# Substitutions in a minibinder against terminase

Target, terminase (possibly a single domain): MAIKKELTKEERVKKEINRLKRIYKDMPKDTLLVVEGLIVEAADLRVRLEDIRKDLDENGYDEMFSQSENQDPYERERPQARRYISMNKNYQSIMKQLGDYVPKIPPEPKKKSDGFDEFVMDR

Starting minibinder: SREYIVKILQEDAKDIFEELKKDEKAYEKAKNFIKKLTSESLQKMALIYLNDFDKFVEILKRAAQ

A model of the two together, with the target as the first chain:
């Protein structure tokens, strides 16, 4: 009996893995082996990034730090802020690779507009 | 293929609208929104689904209004 309100980190990762797998499920086995590894890493990073972002939003990007107990504290960027930037770059790189495996849909023979770009950009 | 991408996005849309407890009319609007997208827009929607799932959900909710 799953309580949907507060998922564990592991449950969130599994949910994200399952979401990403849906788009690739009919790929050849050799492709699936590569994509599956990327999916697992991407799902883990997404969940970690969500948690770090929540922490940064709640607690700020800076902290008071002292090199030792005998030195006056000074303000510095929290390690989580630096970690977020690095992990997000890695995540975006993996997601670009996953995007490259999405099946290409041939463009329409004639130029058409359906208003989608305007609809999406309205926000 | 186009049909495959449409099917996957529509299946996820169904799950989303069931979780949101939306009625069948809302889902039918979202389903038709996905179906009538041009190939270029459908490709973009698939990438949004992949890269920004929250945006994907927002777009479908707006389409179902």
């Amino acid at each position: 009996m799953a309580i949907k309100k507060e998922l564990t980190k592991e449950e969130r990762v599994k949910k994200e893995i399952n979401r990403l797998k849906r788009i690739y499920k009919d790929m050849p086995k050799d492709t699936l082996l590569v994509v599956e590894g990327l999916i697992v890493e991407a799902a883990d990073l997404r969940v970690r990034l969500e948690d770090i972002r929540k922490d940064l939003d709640e607690n700020g990007y800076d902290e008071m730090f002292s090199q030792s107990e005998n030195q006056d504290p000074y303000e510095r960027e929290r390690p989580q802020a630096r970690r977020y930037i690095s992990m997000n770059k890695n995540y975006q790189s993996i997601m670009k690779q996953l995007g490259d495996y999405v099946p290409k849909i041939p463009p329409e023979p004639k130029k058409k507009s359906d208003g989608f770009d305007e609809f999406v950009m309205d926000r | 293929s186009r049909e495959y991408i449409v099917k996957i996005l529509q299946e996820d849309a169904k799950d989303i609208f069931e979780e949101l407890k939306k009625d069948e009319k809302a889902y039918e609007k979202a389903k038709n929104f996905i179906k009538k997208l041009t190939s270029e827009s459908l490709q973009k929607m698939a990438l949004i689904y992949l890269n920004d799932f929250d945006k994907f959900v927002e777009i479908l909710k707006r389409a179902a209004q």

All structures and binding effects here are computed rather than measured, and they may be mistaken.

Variant 1. Leu50Asp changes a residue in the binder's third helix that rests against target Met95 and Leu98 and makes a backbone hydrogen bond to Arg19. The variant ranks far lower than the starting design, which remains the running best. No reliable binding pose emerges, probably because a charged carboxylate is costly to bury among nonpolar side chains.

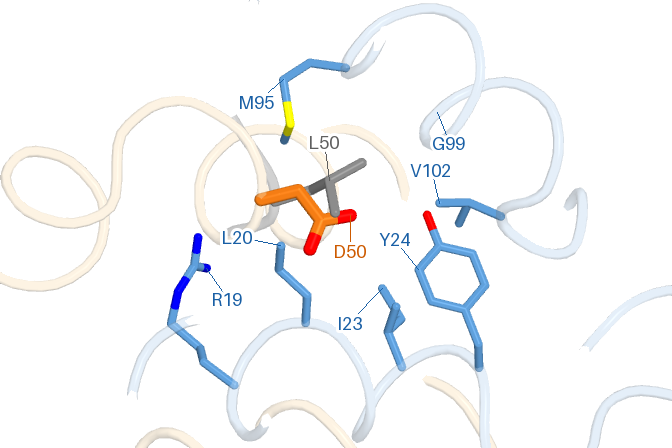
Leu50Asp overlaid on the earlier pose near target Arg19, Met95 and Val102, with the old side chain gray, the new one orange and target residues blue. Throughout, dashed lines are the polar contacts of just the one model drawn; the description keeps to bonds found in a majority of the models.

Variant 2. Ile8Gln + Asp15Glu alters two first-helix residues facing target Arg22: Ile8 packs against it and Asp15 forms a salt bridge. Predicted affinity is about unchanged, and the starting design stays. Gln8 only grazes Arg22 and Lys25, while Glu15 keeps the bridge and binder Glu11 adds another. Better charge pairing may offset the weaker packing.

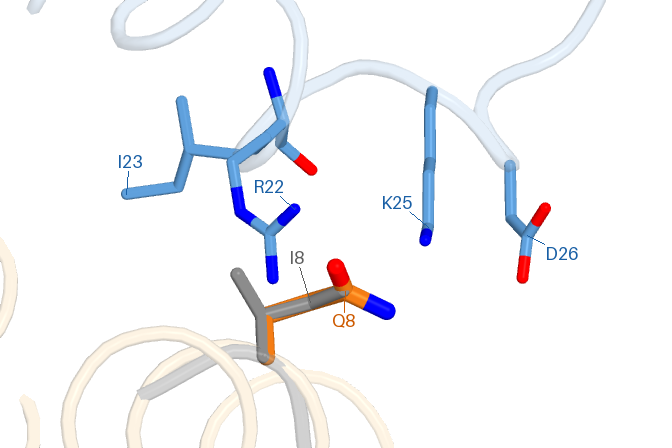
Ile8Gln beside target Arg22, Ile23, Lys25 and Asp26.

Variant 3. Glu40Arg + Glu58Trp replaces residues in the third and fourth helices, neither in steady contact with the target. The pair scores level with the running best and is set aside. Trp58 lies against target Val120 and Asp122, but Arg40 brings a positive charge close to target Lys111. The effects may cancel, or both may be minor.

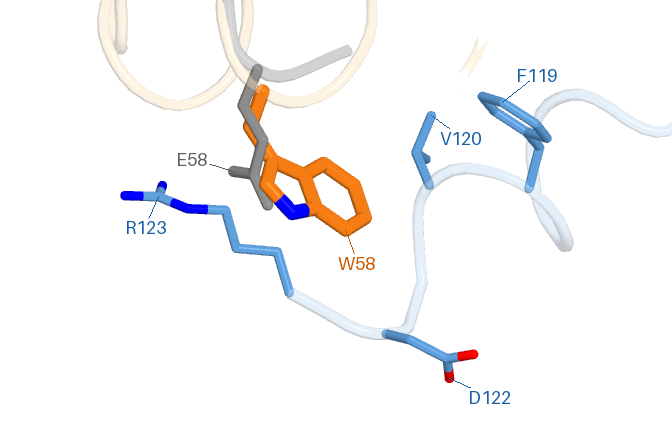
Glu58Trp with target Phe119, Val120, Asp122 and Arg123.

Variant 4. Tyr4Met + Ser39Asn acts at two separate sites. In the first helix, Tyr4 hydrogen-bonds to the backbone of target Arg22, Ile23 and Lys25 and touches Ile23 and Asp26. Ser39, opening the third helix, packs against target Ile105 and Glu108 and hydrogen-bonds to Pro106 and Glu108. Predicted affinity rises, making this the running best. Met4 keeps only the Asp26 contact, and Asn39 preserves serine's interactions except the side-chain bond to Glu108. These losses do not explain the gain, and neither substitution can be credited alone.

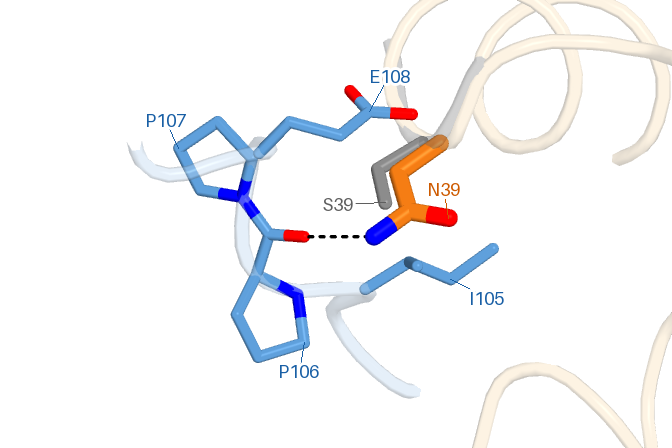
Ser39Asn against the target loop from Ile105 to Glu108.

Variant 5. Thr38Asn + Asn39Lys changes the new Asn39, which holds target Ile105, Pro106 and Glu108, and its loop neighbor Thr38, which touches target Lys112 and bonds to Asp114 through both backbone and side chain. The variant scores far below the running best and is dropped. Asn38 loses the side-chain bond and the Lys112 contact. Lys39 gains a salt bridge to Glu108 but gives up the bonds involving backbone atoms, and binder Gln43 stops packing on Ile105. An exposed charge pair seems a poor replacement for closely fitted hydrogen bonds.

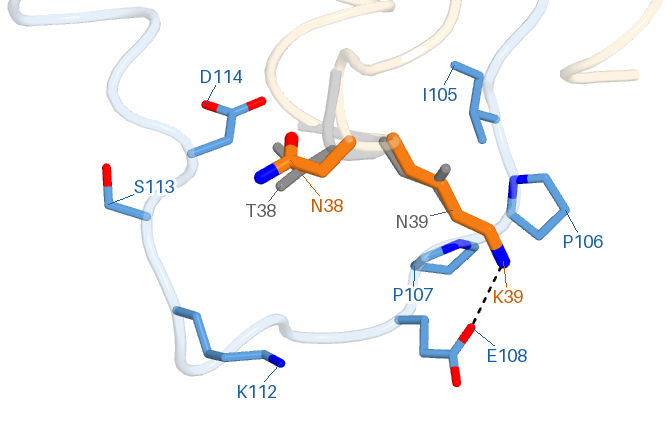
Thr38Asn + Asn39Lys with target Ile105 to Glu108 and Lys112 to Asp114.

Variant 6. Arg2Ala shortens a residue at the start of the first helix that only brushes target Ile105. It ranks far lower and is not kept. The model finds no dependable pose, a result that so faint a contact cannot explain. Arg2 might matter through overall charge or the binder's own structure.

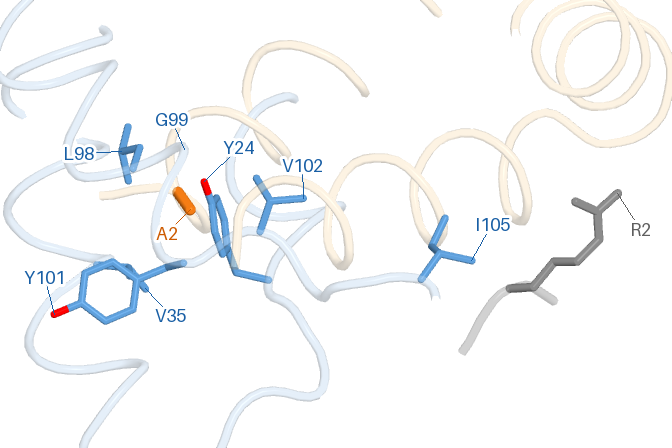
Arg2Ala overlaid on the earlier pose, with target residues including Tyr101, Val102 and Ile105.

Variant 7. Ile5Val + Tyr49Phe trims two side chains. Ile5, in the first helix, leans on target Ile105. Tyr49, in the third, packs against target Arg19 and Ile23 and bonds to Arg19 through its backbone and its hydroxyl. Predicted affinity falls sharply, so the running best stands. The complex has no trustworthy pose. Losing the hydroxyl's bond to the target backbone is a plausible cause, but so is the shorter reach of Val5.

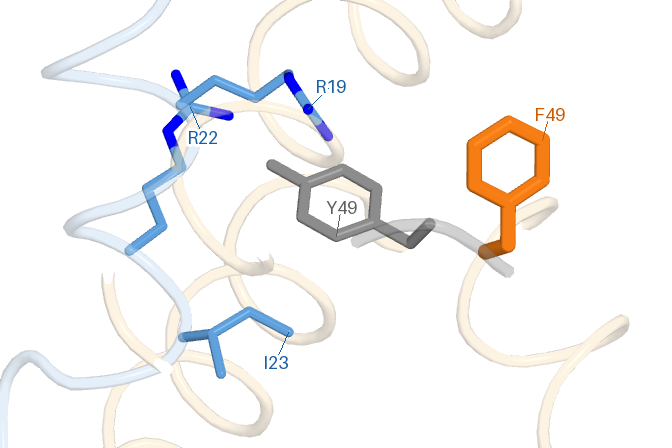
Tyr49Phe overlaid on the earlier pose beside target Arg19, Arg22 and Ile23.

Variant 8. Asp15Arg + Tyr49Asn reverses the charge that pairs with target Arg22 and removes the ring lying against target Arg19 and Ile23. This variant scores far below the running best and is discarded. Again no pose is convincing. Arg15 could repel Arg22, and asparagine is probably too short to stand in for tyrosine. Both Tyr49 variants suggest that this residue matters, though neither isolates it.

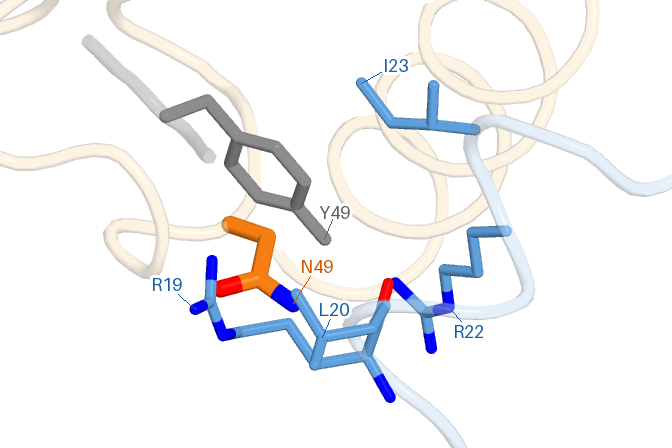
Tyr49Asn overlaid on the earlier pose near target Arg19, Leu20, Arg22 and Ile23.

Variant 9. Asn39Trp + Glu40Asn replaces the residue bonded to target Pro106 and Glu108, along with a neighbor that just reaches Glu108. The pair ranks far lower and is not carried forward. Trp39 touches only Ile105, and Asn40 makes no lasting contact. Binder Ile5 and Leu42 lose their packing on Ile105, and Gln43 loses its bond to that residue's backbone. The bulky ring may push the target loop away, which would agree with the Lys39 variant in favoring a small residue here.

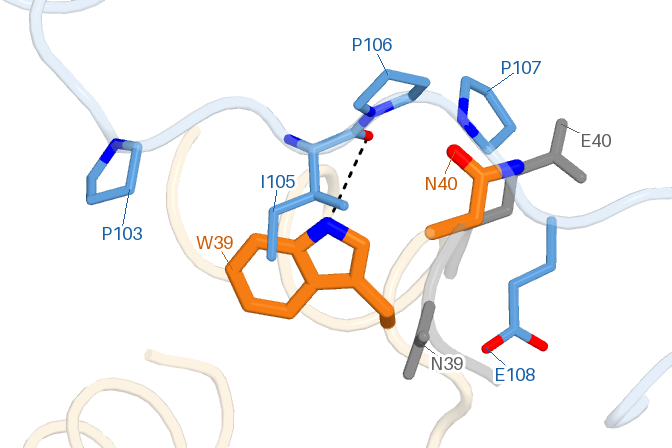
Asn39Trp + Glu40Asn alongside target Pro103 and Ile105 to Glu108.

Variant 10. Ile8Val + Asn51Gln shortens a side chain resting on target Arg22 and Ile23 and lengthens one, just past Leu50, that hardly reaches target Met95. The variant ranks higher and becomes the running best. Val8 retains both contacts, and Gln51 hydrogen-bonds to the Met95 backbone. Binder Leu47 now meets target Gly99 and Leu50 meets Leu20, although Asp12 no longer packs on Arg22. Glutamine's extra reach may help seat the third helix, but Val8 could also contribute.

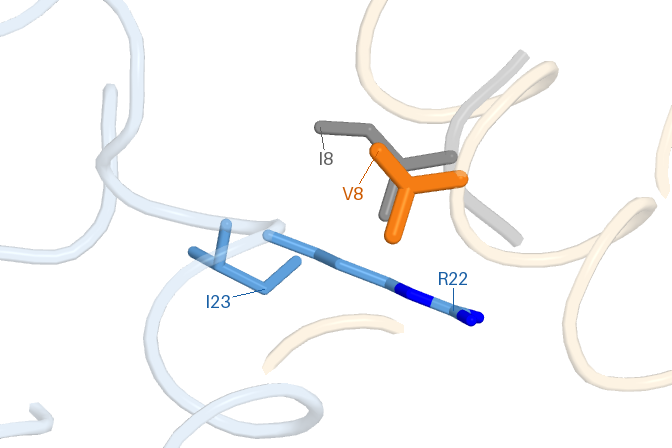
Ile8Val next to target Arg22 and Ile23.

Variant 11. Ala46Phe enlarges a third-helix residue in light contact with target Val102. Predicted affinity falls, and the alanine stays. Phe46 packs against target Ile23, Val102 and Pro103, while binder Leu50 reaches Ile23 and Asp54 pairs with target Arg46. However, the binder loses Val8's packing on Arg22, Leu47's on Gly99 and Tyr49's bond to the Arg19 backbone. The ring seems to act as a wedge, making contacts at its neighbors' expense.

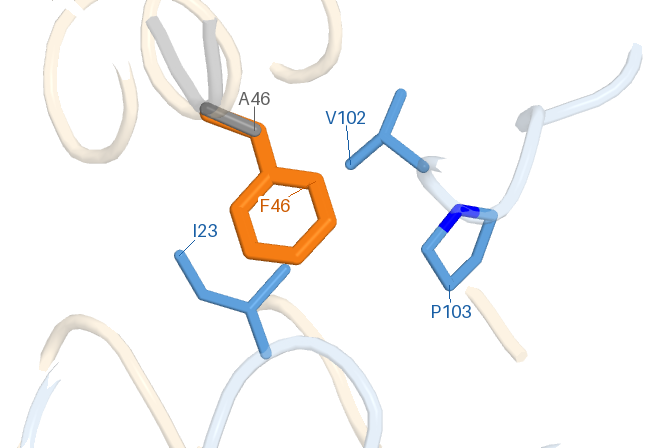
Ala46Phe among target Ile23, Val102 and Pro103.

Variant 12. Leu37Val + Arg62Met changes a loop residue that covers target Phe116 and a fourth-helix residue that packs on Phe119 and bonds to the backbone of Phe119 and Asp122. It scores far below the running best, which is retained. No credible pose is found. Short, branched valine may fit poorly against Phe116, and methionine cannot make arginine's hydrogen bonds, but their separate effects are unknown.

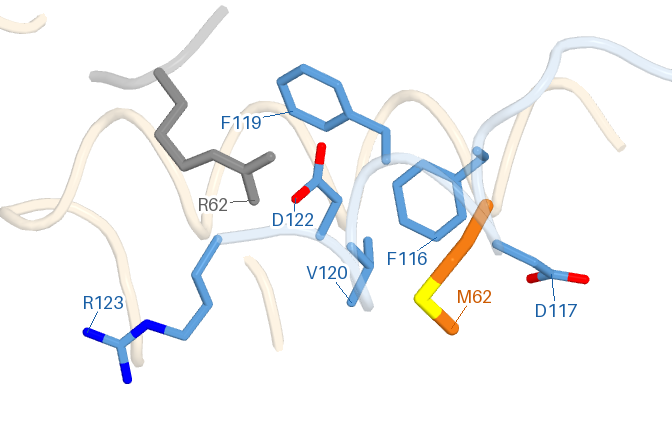
Arg62Met overlaid on the earlier pose near target Phe119, Val120, Asp122 and Arg123.

Variant 13. Leu50Val shrinks the residue now nestled among target Leu20, Tyr24, Met95 and Leu98, with a backbone bond to Arg19. Predicted affinity rises, and this is the new running best. Val50 keeps Leu20 and Tyr24, adds Val102 and releases the rest, while binder Asp54 forms a salt bridge with target Arg46. Unlike aspartate, valine keeps the site nonpolar, and its smaller size may let the helix settle more comfortably.

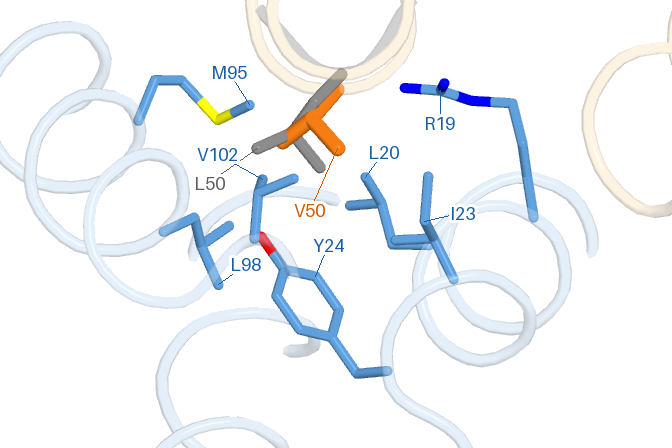
Leu50Val surrounded by target residues including Leu20, Tyr24, Met95, Leu98 and Val102.

Variant 14. Lys21Leu + Arg62Gln pairs a loop position lacking steady target contact with the arginine that bonds to target Phe119 and Asp122 and packs on Phe119 and Arg123. The ranking hardly moves, and neither substitution is kept. Leu21 stays clear of the target, Gln62 retains only the Phe119 packing, and binder Glu19 loses its salt bridge to target Lys15. Arg62's hydrogen bonds thus look dispensable, which casts suspicion on Val37 in variant 12.

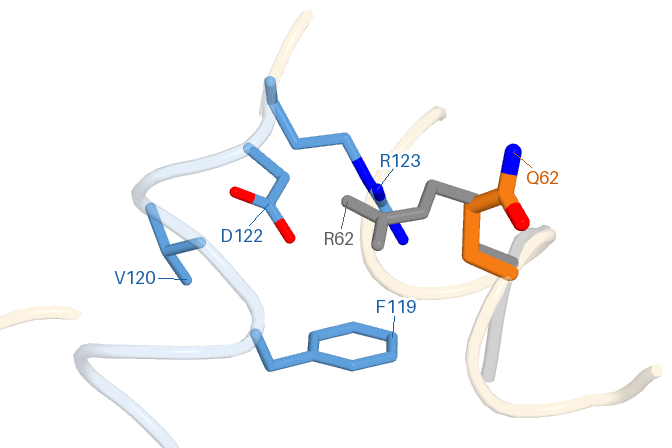
Arg62Gln with target Phe119, Val120, Asp122 and Arg123.

Variant 15. Asp15Glu lengthens an acid that by now only skims target Arg22. The variant scores on a par with the running best, so Asp15 stays. Glu15 restores the salt bridge, but such a pairing probably adds little where water competes for both charges.

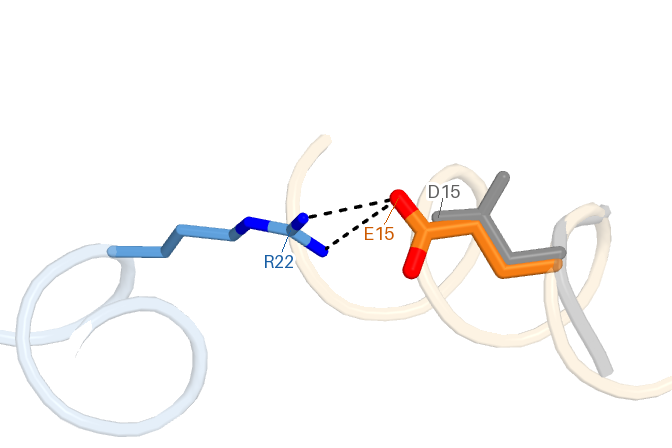
Asp15Glu facing target Arg22.

Variant 16. Leu37Arg + Ile59Met changes the loop residue on target Phe116 and a fourth-helix residue packed against Phe119 and Val120. Predicted affinity holds steady, and the running best is unchanged. Arg37 still covers Phe116 and adds a salt bridge and hydrogen bond to Asp114, while Met59 trades Val120 for Phe116. Binder Thr38 loses its side-chain bond to Asp114, and Val50 loses target Tyr24. Contacts appear to be exchanged without net benefit.

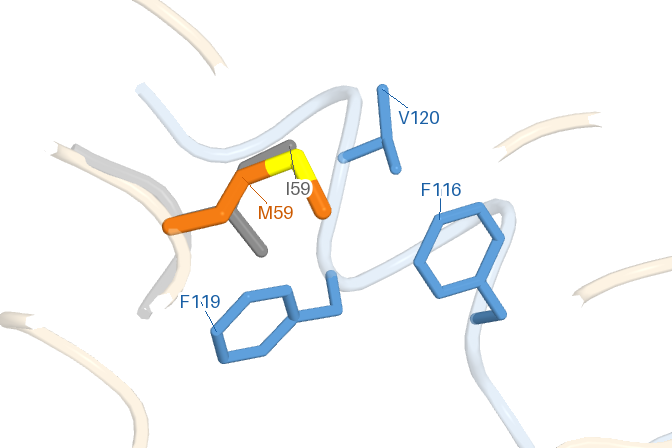
Ile59Met against target Phe116, Phe119 and Val120.

Variant 17. Leu37Lys puts a charged residue in place of the leucine on target Phe116. It ranks about the same and is not adopted. Lys37 keeps the contact, presumably through its hydrocarbon stem. Since leucine, arginine and lysine are all tolerated, reach may matter more here than charge.

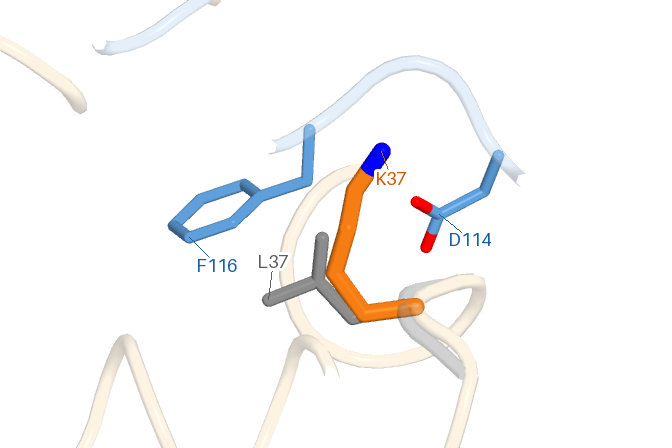
Leu37Lys near target Asp114 and Phe116.

Variant 18. Lys36Gln + Ala46Ser changes a second-helix residue that grazes target Asp114 and the alanine lightly touching target Ile23 and Val102. The pair scores neither above nor below the running best and is left out. Both new residues keep the same faint contacts. Serine, unlike phenylalanine, is apparently small enough to leave its neighbors undisturbed.

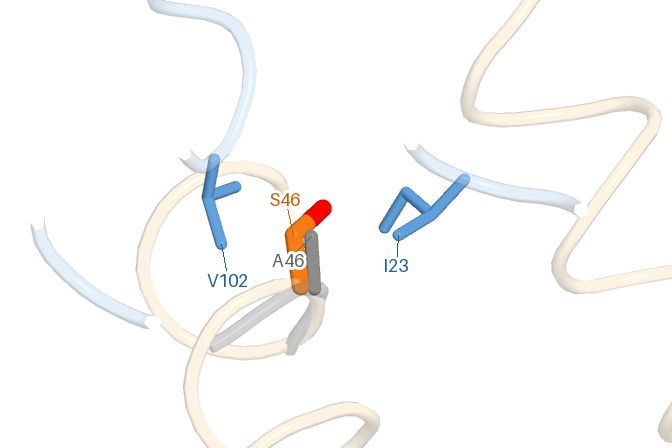
Ala46Ser beside target Ile23 and Val102.

The best design overall is variant 13, carrying Tyr4Met + Ile8Val + Ser39Asn + Leu50Val + Asn51Gln. It ranks far higher than the starting design, and its interface is predicted with confidence.

Final sequence: SREMIVKVLQEDAKDIFEELKKDEKAYEKAKNFIKKLTNESLQKMALIYVQDFDKFVEILKRAAQ

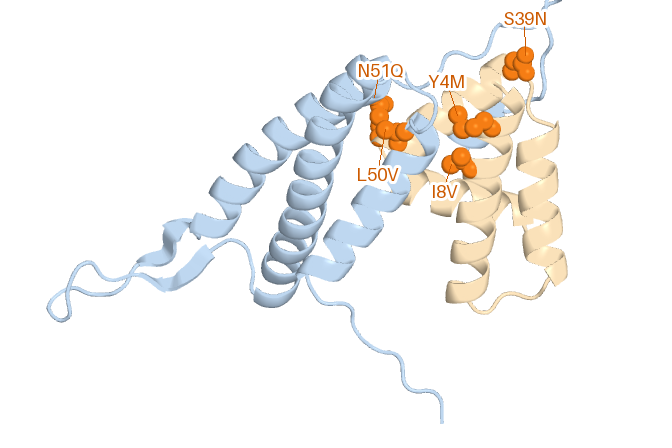
The final complex, with the target pale blue, the binder pale orange and side chains that differ from the start as orange spheres.

The predictions favor a snug third helix against the target's nonpolar patch around Leu20, Ile23, Tyr24 and Val102. That means a compact hydrophobic residue at binder position 50, with valine preferred to leucine, and a small one at 46. They also support keeping Tyr49 against target Arg19 and, less certainly, Gln51 reaching Met95.

Along the target loop from Ile105 to Asp114, the favored designs have small polar residues at binder positions 38 and 39, with Ile5, Leu42 and Gln43 gathered around Ile105. Target Phe116 and Phe119 are covered by binder Phe33, Met45, Ile59 and a side chain of leucine's length or more at 37. Binder Arg2 is worth keeping, although its role is unexplained.

The predictions argue against an acid at 50, a large ring at 46 and, from paired substitutions, long or bulky residues at 39 or the loss of Tyr49. Extra salt bridges at the rim bring no clear computed gain, especially when they displace existing hydrogen bonds.